Editing an antibody Fv against a MarR family regulator

The binder covers a mostly helical surface of a DNA-binding MarR family transcriptional regulator from Bacillota, where two stretches distant in sequence present aromatic, aliphatic and polar side chains. All structures here are computed, so every effect on binding is a prediction rather than a measurement.

Target: MKNSSISINCLLFQLGLSRKKVQKWYESFLSNYGLNSSYVYVMEVIKDTGPCSLTSIANYLELERATVSPLLTRMERDGFIKRLPGKERRTMEVHLSEKGKGIIEEALVQLKEADKQLNDKLEGELQTIKSAIEKINNKM

Starting Fv: VH: QVQLVQSGGGLVKPGGSLRLSCAASGFTIGSYLMSWIRQAPGKGLEWVSDIYMTGSITEYADFVKGRLTISRDNVKNSMYLHMNSLRVEDTAVYYCARLIPIFNVWGQGTLVTVSA VL: EIVMTQSPGTLSLSPGETATLSCRASQMVNELAVAWYQQRRGQAPRLLIYGASNRYTDTPDRFRGSGSGTDFILTISRLEPEDFAVYYCQYGKVGSWTFGQGTKLEIK

The two are predicted to dock like this:
């Protein structure tokens, strides 16, 4: 039944299913740190670029400001970031908190281990899969 | 081979002090969060403490605060539990553990006996 | 504080049978923070399952974790002699870890 179905075998359906499974996989390495994948993406941007605006984070992650704003509010509530006045009047910059600085490197180690174990689970095919996804992202 | 090798246990009187050691081989301890978990004779597992990669952030179970102190020396590839003001109820096997994704590597355990 | 309550306390079975071990949280929890450990007599605990259902490296396929919300199950199919041990469920995050009291799986 699955292999004979046109709609279920459609790439869109399969990517949606895979995204859900992959998300749960990586978040199983982050949940015991009080993190999810979105928190880590934001924190890594700040770690790599230094303090930056909501707009910069949104642009870097290819997200709308309306999506990023409540995310930053939750992260500040959870103690991972701080919002401080920027150099320009009425502007705000997003900084890692001391808690955020202490946890981000460990979180990145967790993601590297998650990749390693996923590759073992996929019998060494993870990079092949990532390359195929990169082709989609580049050609679409 | 990834291992955690423990030492430093023994018999002490109530109010006494002891230092437990946990040495890593096959990996660099400085890249990981580390923990202590204990098990009283015939009882279940009980979390004691966590220490972050640099040692600057530590967490303790409520029963422990003020008496047990976790520390690490990343140059010596080792972690420690400094135990003070010990009580009879602290009698347990103490395990060190590495956290990735969760407690995935455990030391062999060190018995601490507190009795008059 | 979240309490993890395991049942039964002791389960007596024979090799080849299927064991079902239960772990109930005192309130709803994120299943991605739930784990299961095996402890054989005289040994350190061994991680079996994390994220409620992910088998850790070298965990045999006969071990299966499931559940969400407050109710979590470890199922061990086709019991082998080495499977007769104590099993602990666990919930938590850095700074706040809780273990269940354990289920002893003993040979009948």
């Amino acid at each position: 039944m699955k292999n004979s179905s046109i709609s279920i075998n459609c790439l869109l359906f399969q990517l949606g299913l895979s995204r859900k499974k992959v998300q749960k996989w990586y978040e199983s390495f982050l949940s015991n740190y009080g993190l999810n994948s979105s928190y880590v993406y934001v924190m890594e941007v700040i770690k790599d670029t230094g303090p930056c605006s909501l707009t910069s984070i949104a642009n870097y992650l290819e997200l709308e400001r309306a999506t990023v704003s409540p995310l930053l509010t939750r992260m500040e509530r959870d103690g991972f970031i701080k919002r401080l006045p920027g150099k320009e009047r009425r502007t705000m910059e997003v900084h890692l908190s001391e808690k955020g600085k202490g946890i981000i490197e460990e979180a990145l180690v967790q993601l590297k281990e998650a990749d390693k174990q996923l590759n073992d689970k996929l019998e060494g095919e993870l990079q092949t899969i990532k390359s195929a996804i990169e082709k989609i992202n580049n050609k679409m | 081979q990834v291992q955690l090798v423990q030492s430093g246990g023994g018999l002490v009187k109530p109010g006494g002090s002891l230092r437990l050691s946990c040495a890593a081989s096959g990996f660099t301890i400085g890249s990981y969060l580390m923990s202590w978990i204990r098990q009283a004779p015939g009882k279940g597992l009980e979390w004691v403490s966590d220490i972050y990669m640099t040692g600057s952030i530590t967490e303790y179970a409520d029963f422990v605060k003020g008496r047990l102190t976790i520390s690490r020396d990343n140059v010596k590839n080792s972690m420690y539990l400094h135990m003070n003001s010990l009580r009879v109820e602290d009698t347990a096997v103490y395990y060190c553990a590495r956290l990735i994704p969760i407690f995935n590597v455990w030391g062999q355990g060190t018995l601490v006996t507190v009795s008059a | 504080e979240i309490v993890m309550t395991q049942s039964p306390g002791t389960l007596s079975l024979s090799p080849g049978e299927t064991a079902t071990l239960s772990c109930r949280a005192s309130q709803m929890v994120n299943e991605l923070a739930v784990a299961w450990y095996q402890q054989r007599r005289g040994q350190a605990p061994r991680l079996l399952i994390y994220g409620a259902s992910n088998r850790y490296t070298d965990t045999p396929d006969r071990f299966r974790g499931s559940g969400s919300g407050t109710d979590f199950i470890l199922t061990i199919s086709r019991l082998e002699p080495e499977d007769f041990a104590v099993y602990y469920c666990q919930y938590g995050k850095v700074g706040s870890w809780t273990f269940g009291q354990g289920t002893k799986l003993e040979i009948k």

Numbering is sequential along each chain. H: and L: mark the binder's heavy and light chains, and unprefixed residues belong to the target. Each trial is compared with the incumbent, the best design so far.

The first trial is H:L33F, in CDR-H1, where the leucine rests against Glu106. The variant is expected to be a stronger binder and becomes the incumbent. Phenylalanine keeps the Glu106 contact and also reaches Tyr33 and Ile103. Its larger ring probably fills a hydrophobic space between the two target stretches that leucine leaves open.

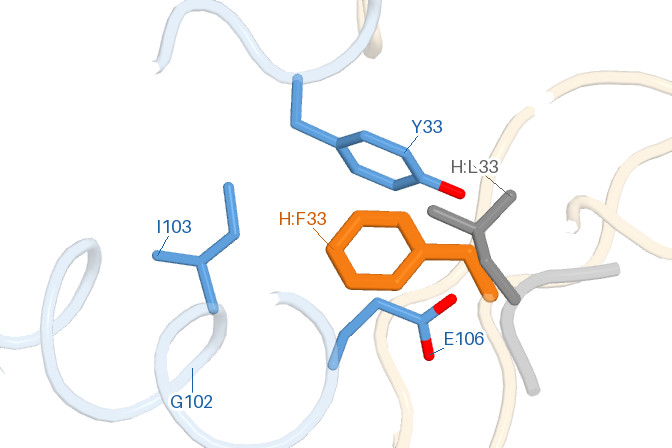
H:L33F beside Tyr33, Gly102, Ile103 and Glu106, with the old side chain gray, the new one orange and target residues blue. The close-ups each come from a single predicted structure, whose polar contacts are dashed; the description keeps to bonds found in a majority of the models.

Next comes L:G92D, at a CDR-L3 glycine whose backbone hydrogen-bonds to Asn32. The calculation strongly disfavors it. No reliable binding arrangement emerges, so there are no new contacts to inspect. Glycine may be needed for its small size or its unusual backbone freedom.

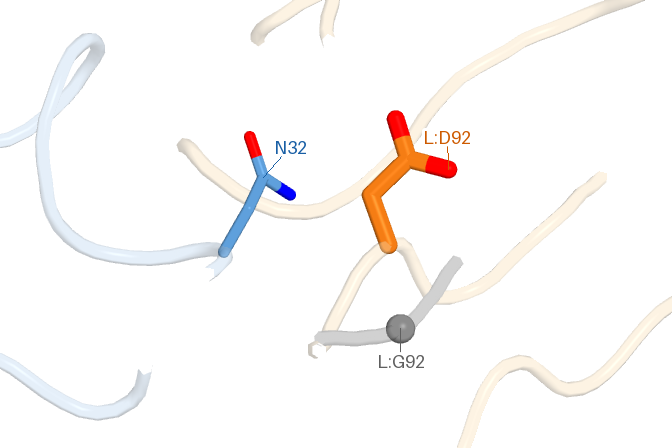
L:G92D near Asn32.

H:F33Y adds a hydroxyl to the ring that touches Tyr33, Ile103 and Glu106. By the model, this variant is far less likely to bind. Its position on the target is uncertain, but a polar tip plausibly fits poorly among the nonpolar groups around the ring.

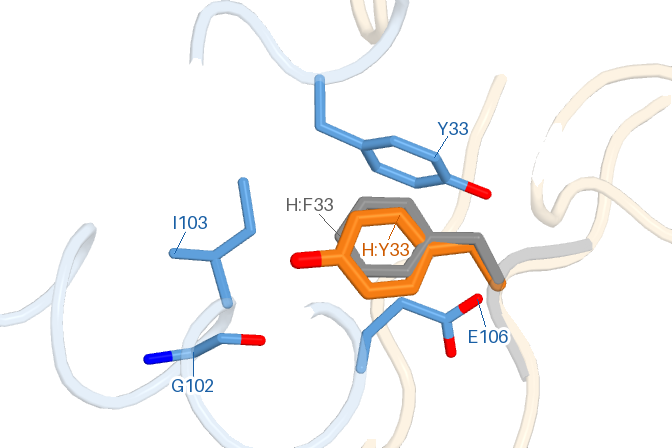
H:F33Y laid onto the earlier design's pose, with Tyr33, Gly102, Ile103 and Glu106.

L:G92N puts a neutral amide on the glycine bonded to Asn32. A much weaker binder is expected, and the complex cannot be modeled with confidence. Since asparagine fares like aspartate, negative charge alone is unlikely to be the difficulty.

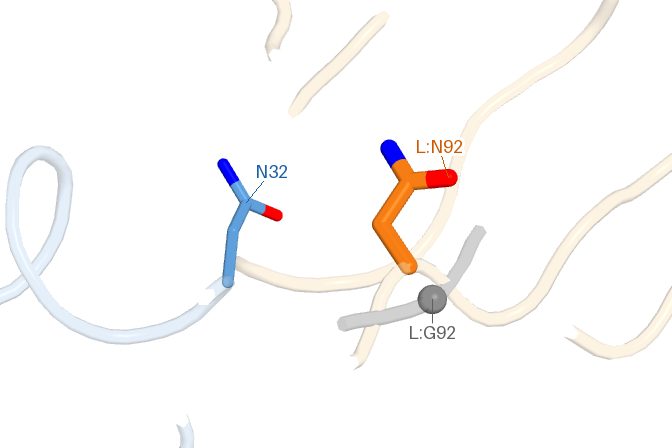
L:G92N near Asn32.

L:Y50V changes a framework tyrosine that lies against Ser28 and Phe29 and hydrogen-bonds to Gln117. The edit is disfavored by the calculation. Valine only grazes Ser28, making neither of the other contacts. L:Tyr56 now meets Gln117, while L:Asn30 loses a hydrogen bond to Ser31. Valine seems too short to cover this part of the helix.

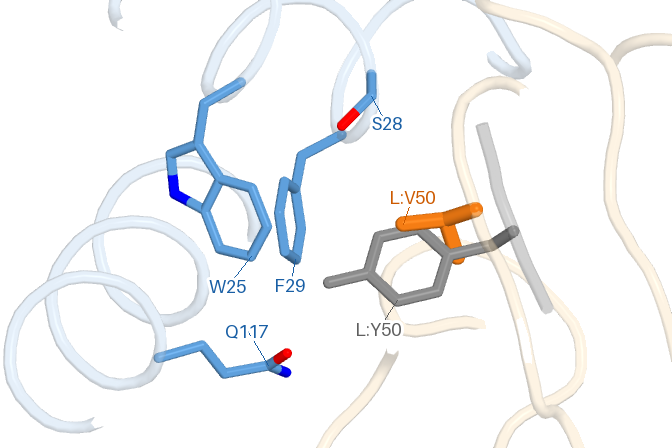
L:Y50V with Trp25, Ser28, Phe29 and Gln117.

L:V94N alters a CDR-L3 valine that contacts Tyr33 and shares a backbone-to-backbone hydrogen bond with Asn32. The model makes binding far less likely and offers no dependable pose. Valine's compact, nonpolar branch may both suit the neighboring ring and steady the loop's backbone.

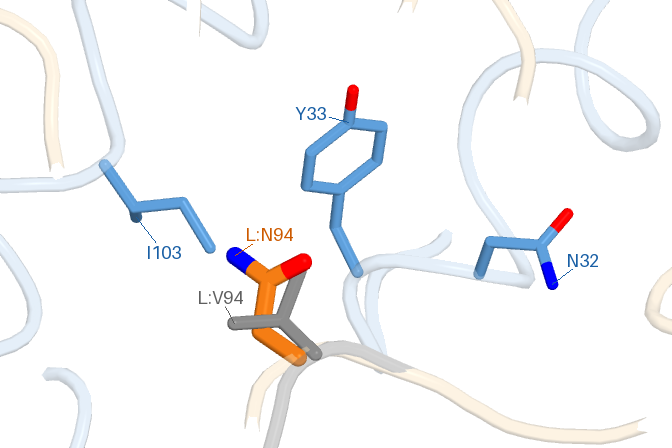
L:V94N with Asn32, Tyr33 and Ile103.

L:Y50I returns to the tyrosine touching Ser28, Phe29 and Gln117. This variant is expected to bind more strongly and replaces the incumbent, carrying H:L33F with it. Isoleucine, one carbon larger than valine, keeps the packing on both Ser28 and Phe29. Gln117 finds new partners in CDR-L2, contacting L:Tyr56 and hydrogen-bonding to it and to the L:Thr57 backbone. The H:Leu99 backbone bond to Tyr33, the L:Asn30 bond to Ser31 and the L:Leu32 contact with Glu27 are lost. Isoleucine appears long enough to cover the helix yet small enough to let CDR-L2 approach.

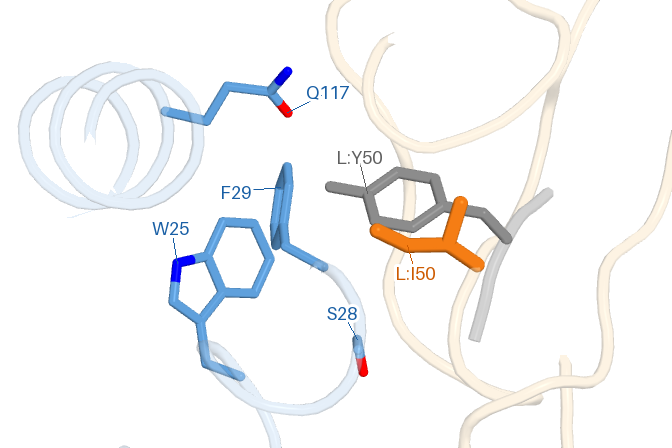
L:Y50I with Trp25, Ser28, Phe29 and Gln117.

L:G92E places a longer acidic side chain where the glycine backbone meets Asn32. It is heavily disfavored by the calculation, with no trustworthy structure for the complex. Extra reach does not help, which suggests that this position has little tolerance for a side chain, although only polar ones have been tried.

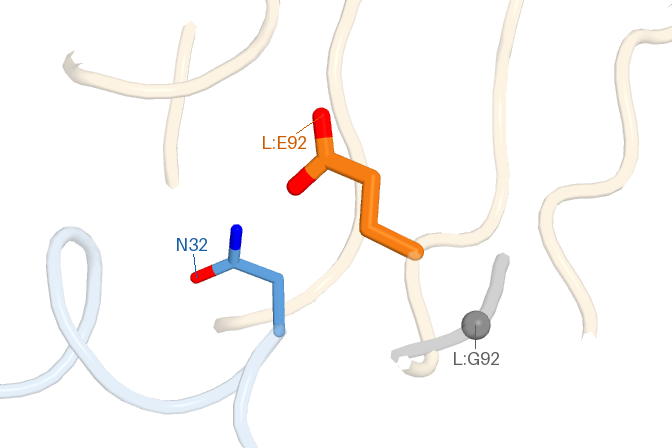
L:G92E near Asn32.

In CDR-H2, H:Y52R replaces a tyrosine lying against Gly102. The result is expected to be a much weaker binder. Arginine forms a salt bridge with Glu106, the H:Leu99 backbone regains Tyr33, and H:Ile100 touches Val109. However, H:Phe33 loses its Ile103 contact and a backbone bond to Glu106, and H:Met53 leaves Glu105. A flat ring suits the bare helix surface at a glycine, and the salt bridge apparently cannot repay the disturbed packing.

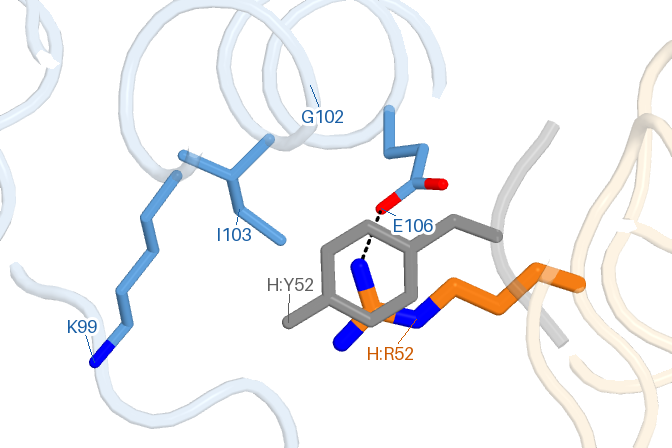
H:Y52R with Lys99, Gly102, Ile103 and Glu106.

H:L99F enlarges a CDR-H3 leucine whose backbone hydrogen-bonds to Gln110. Binding becomes far less likely, by the model. The new ring meets Tyr33 and L:Leu32 regains Glu27, but the Gln110 bond disappears. So do the backbone bonds from H:Phe33 to Glu106 and H:Pro101 to Tyr33, along with the H:Tyr32 contact with Val109. The added bulk probably pushes the heavy-chain loops out of place.

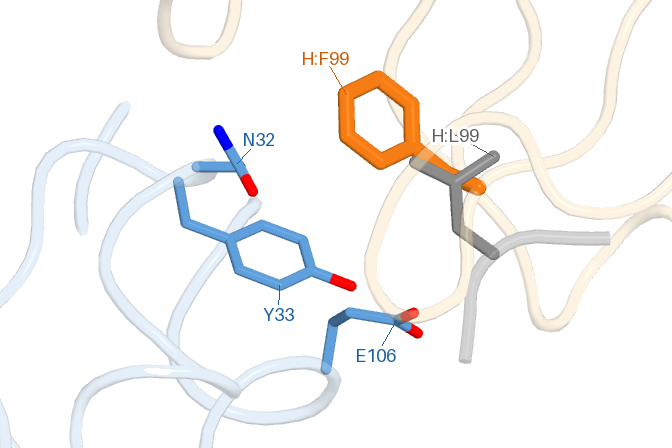
H:L99F with Asn32, Tyr33 and Glu106.

H:I100L swaps the neighboring isoleucine, which touches Glu113, for its isomer. The variant is expected to bind about equally well, and the incumbent stays. Leucine keeps the Glu113 contact, though the backbone bonds from H:Leu99 to Gln110 and L:Thr57 to Gln117 drop out. Either branching pattern seems adequate here, and those two bonds may not be essential.

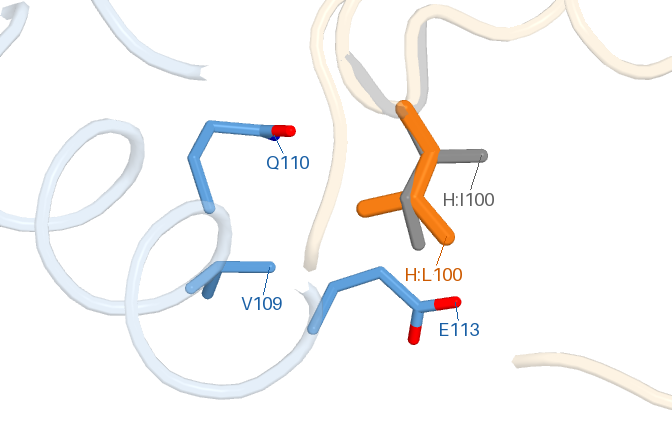
H:I100L with Val109, Gln110 and Glu113.

H:P101G removes a CDR-H3 proline ring that sits against Phe29 and Gln110, at a residue whose backbone hydrogen-bonds to Tyr33. The calculation disfavors this by a wide margin. Glycine keeps the hydrogen bond but neither packing contact. H:Tyr32 leaves Val109, H:Met53 leaves Glu105, and H:Phe33 loses its bond to Glu106. New contacts appear between H:Ile57 and Lys99, L:Leu32 and Glu27, and L:Lys93 and Gly34. Proline likely supplies both nonpolar surface and a stiff loop, without which the Fv shifts.

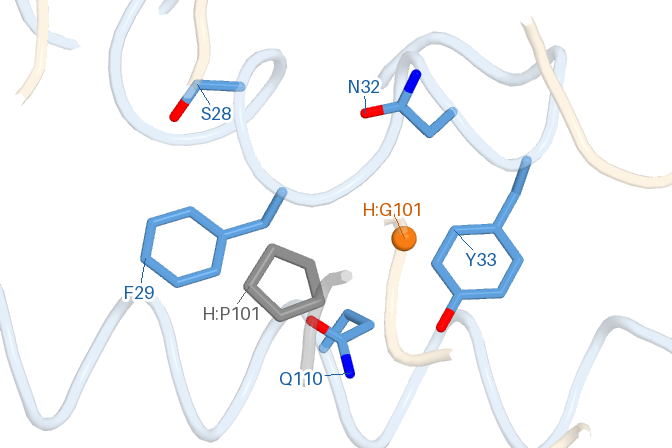
H:P101G with Ser28, Phe29, Asn32, Tyr33 and Gln110.

H:F33Y is now tried with L:Ile50 present, where the phenylalanine touches Tyr33, Ile103 and Glu106 and bonds to Glu106 through its backbone. A far weaker binder is again expected. This time the contacts can be read: tyrosine keeps Tyr33 and Glu106 but loses Ile103 and the backbone bond, while H:Tyr52 separates from Gly102. The hydroxyl may keep the ring from settling against Ile103.

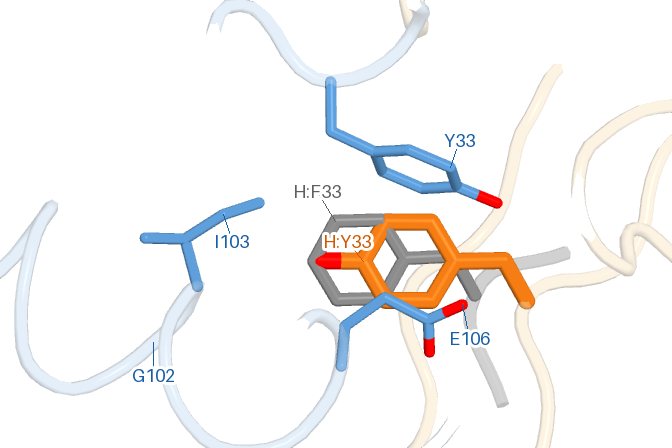
H:F33Y with Tyr33, Gly102, Ile103 and Glu106.

L:V94Y puts an aromatic ring in place of the valine that touches Tyr33 and pairs its backbone with that of Asn32. The variant is much less likely to bind, by the model, and has no convincing placement. Tyrosine and asparagine both lack valine's compact, nonpolar branch, so shape and polarity may each matter.

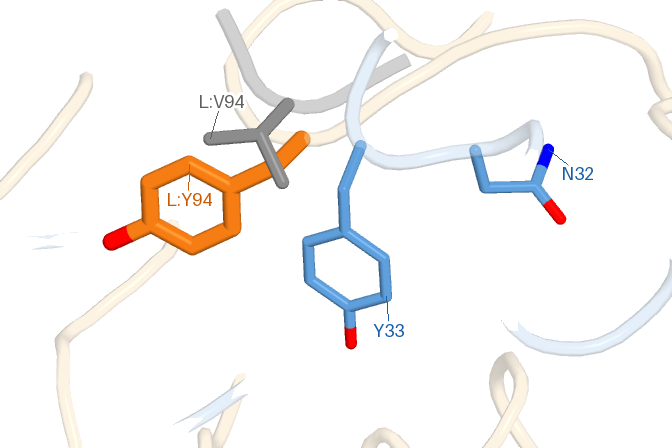
L:V94Y with Asn32 and Tyr33.

The best design overall is H:L33F/L:Y50I. It is expected to be a much stronger binder than the starting Fv, although its modeled interface is only moderately confident.

Final Fv: VH: QVQLVQSGGGLVKPGGSLRLSCAASGFTIGSYFMSWIRQAPGKGLEWVSDIYMTGSITEYADFVKGRLTISRDNVKNSMYLHMNSLRVEDTAVYYCARLIPIFNVWGQGTLVTVSA VL: EIVMTQSPGTLSLSPGETATLSCRASQMVNELAVAWYQQRRGQAPRLLIIGASNRYTDTPDRFRGSGSGTDFILTISRLEPEDFAVYYCQYGKVGSWTFGQGTKLEIK

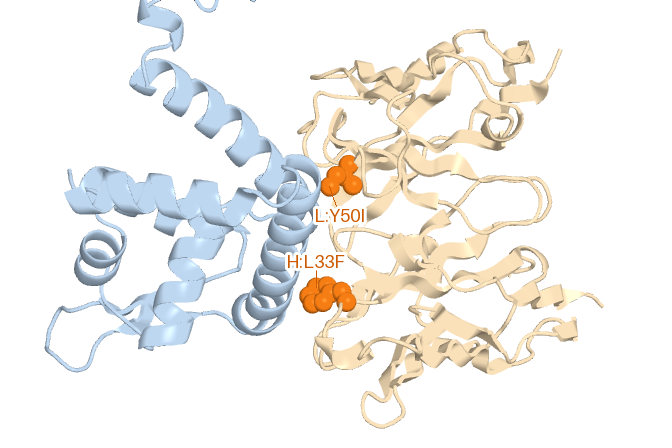
The final complex, with the target pale blue, the binder pale orange and the side chains that differ from the start as orange spheres.

Against this target, the predictions favor close nonpolar packing framed by hydrogen bonds. They favor phenylalanine at H:33 to bridge Tyr33 and Ile103, and isoleucine at L:50 to cover Ser28 and Phe29 while CDR-L2 engages Gln117. L:Gly92 and L:Val94 are best kept for their backbone bonds to Asn32, as are H:Tyr52 over Gly102, H:Leu99 by Gln110 and H:Pro101 against Phe29. Isoleucine or leucine serves at H:100. The predictions argue against a hydroxyl on the H:33 ring, a side chain as short as valine at L:50, polar replacements at L:92 or L:94, aromatic bulk at H:99, glycine at H:101, and trading the H:52 ring for a salt bridge.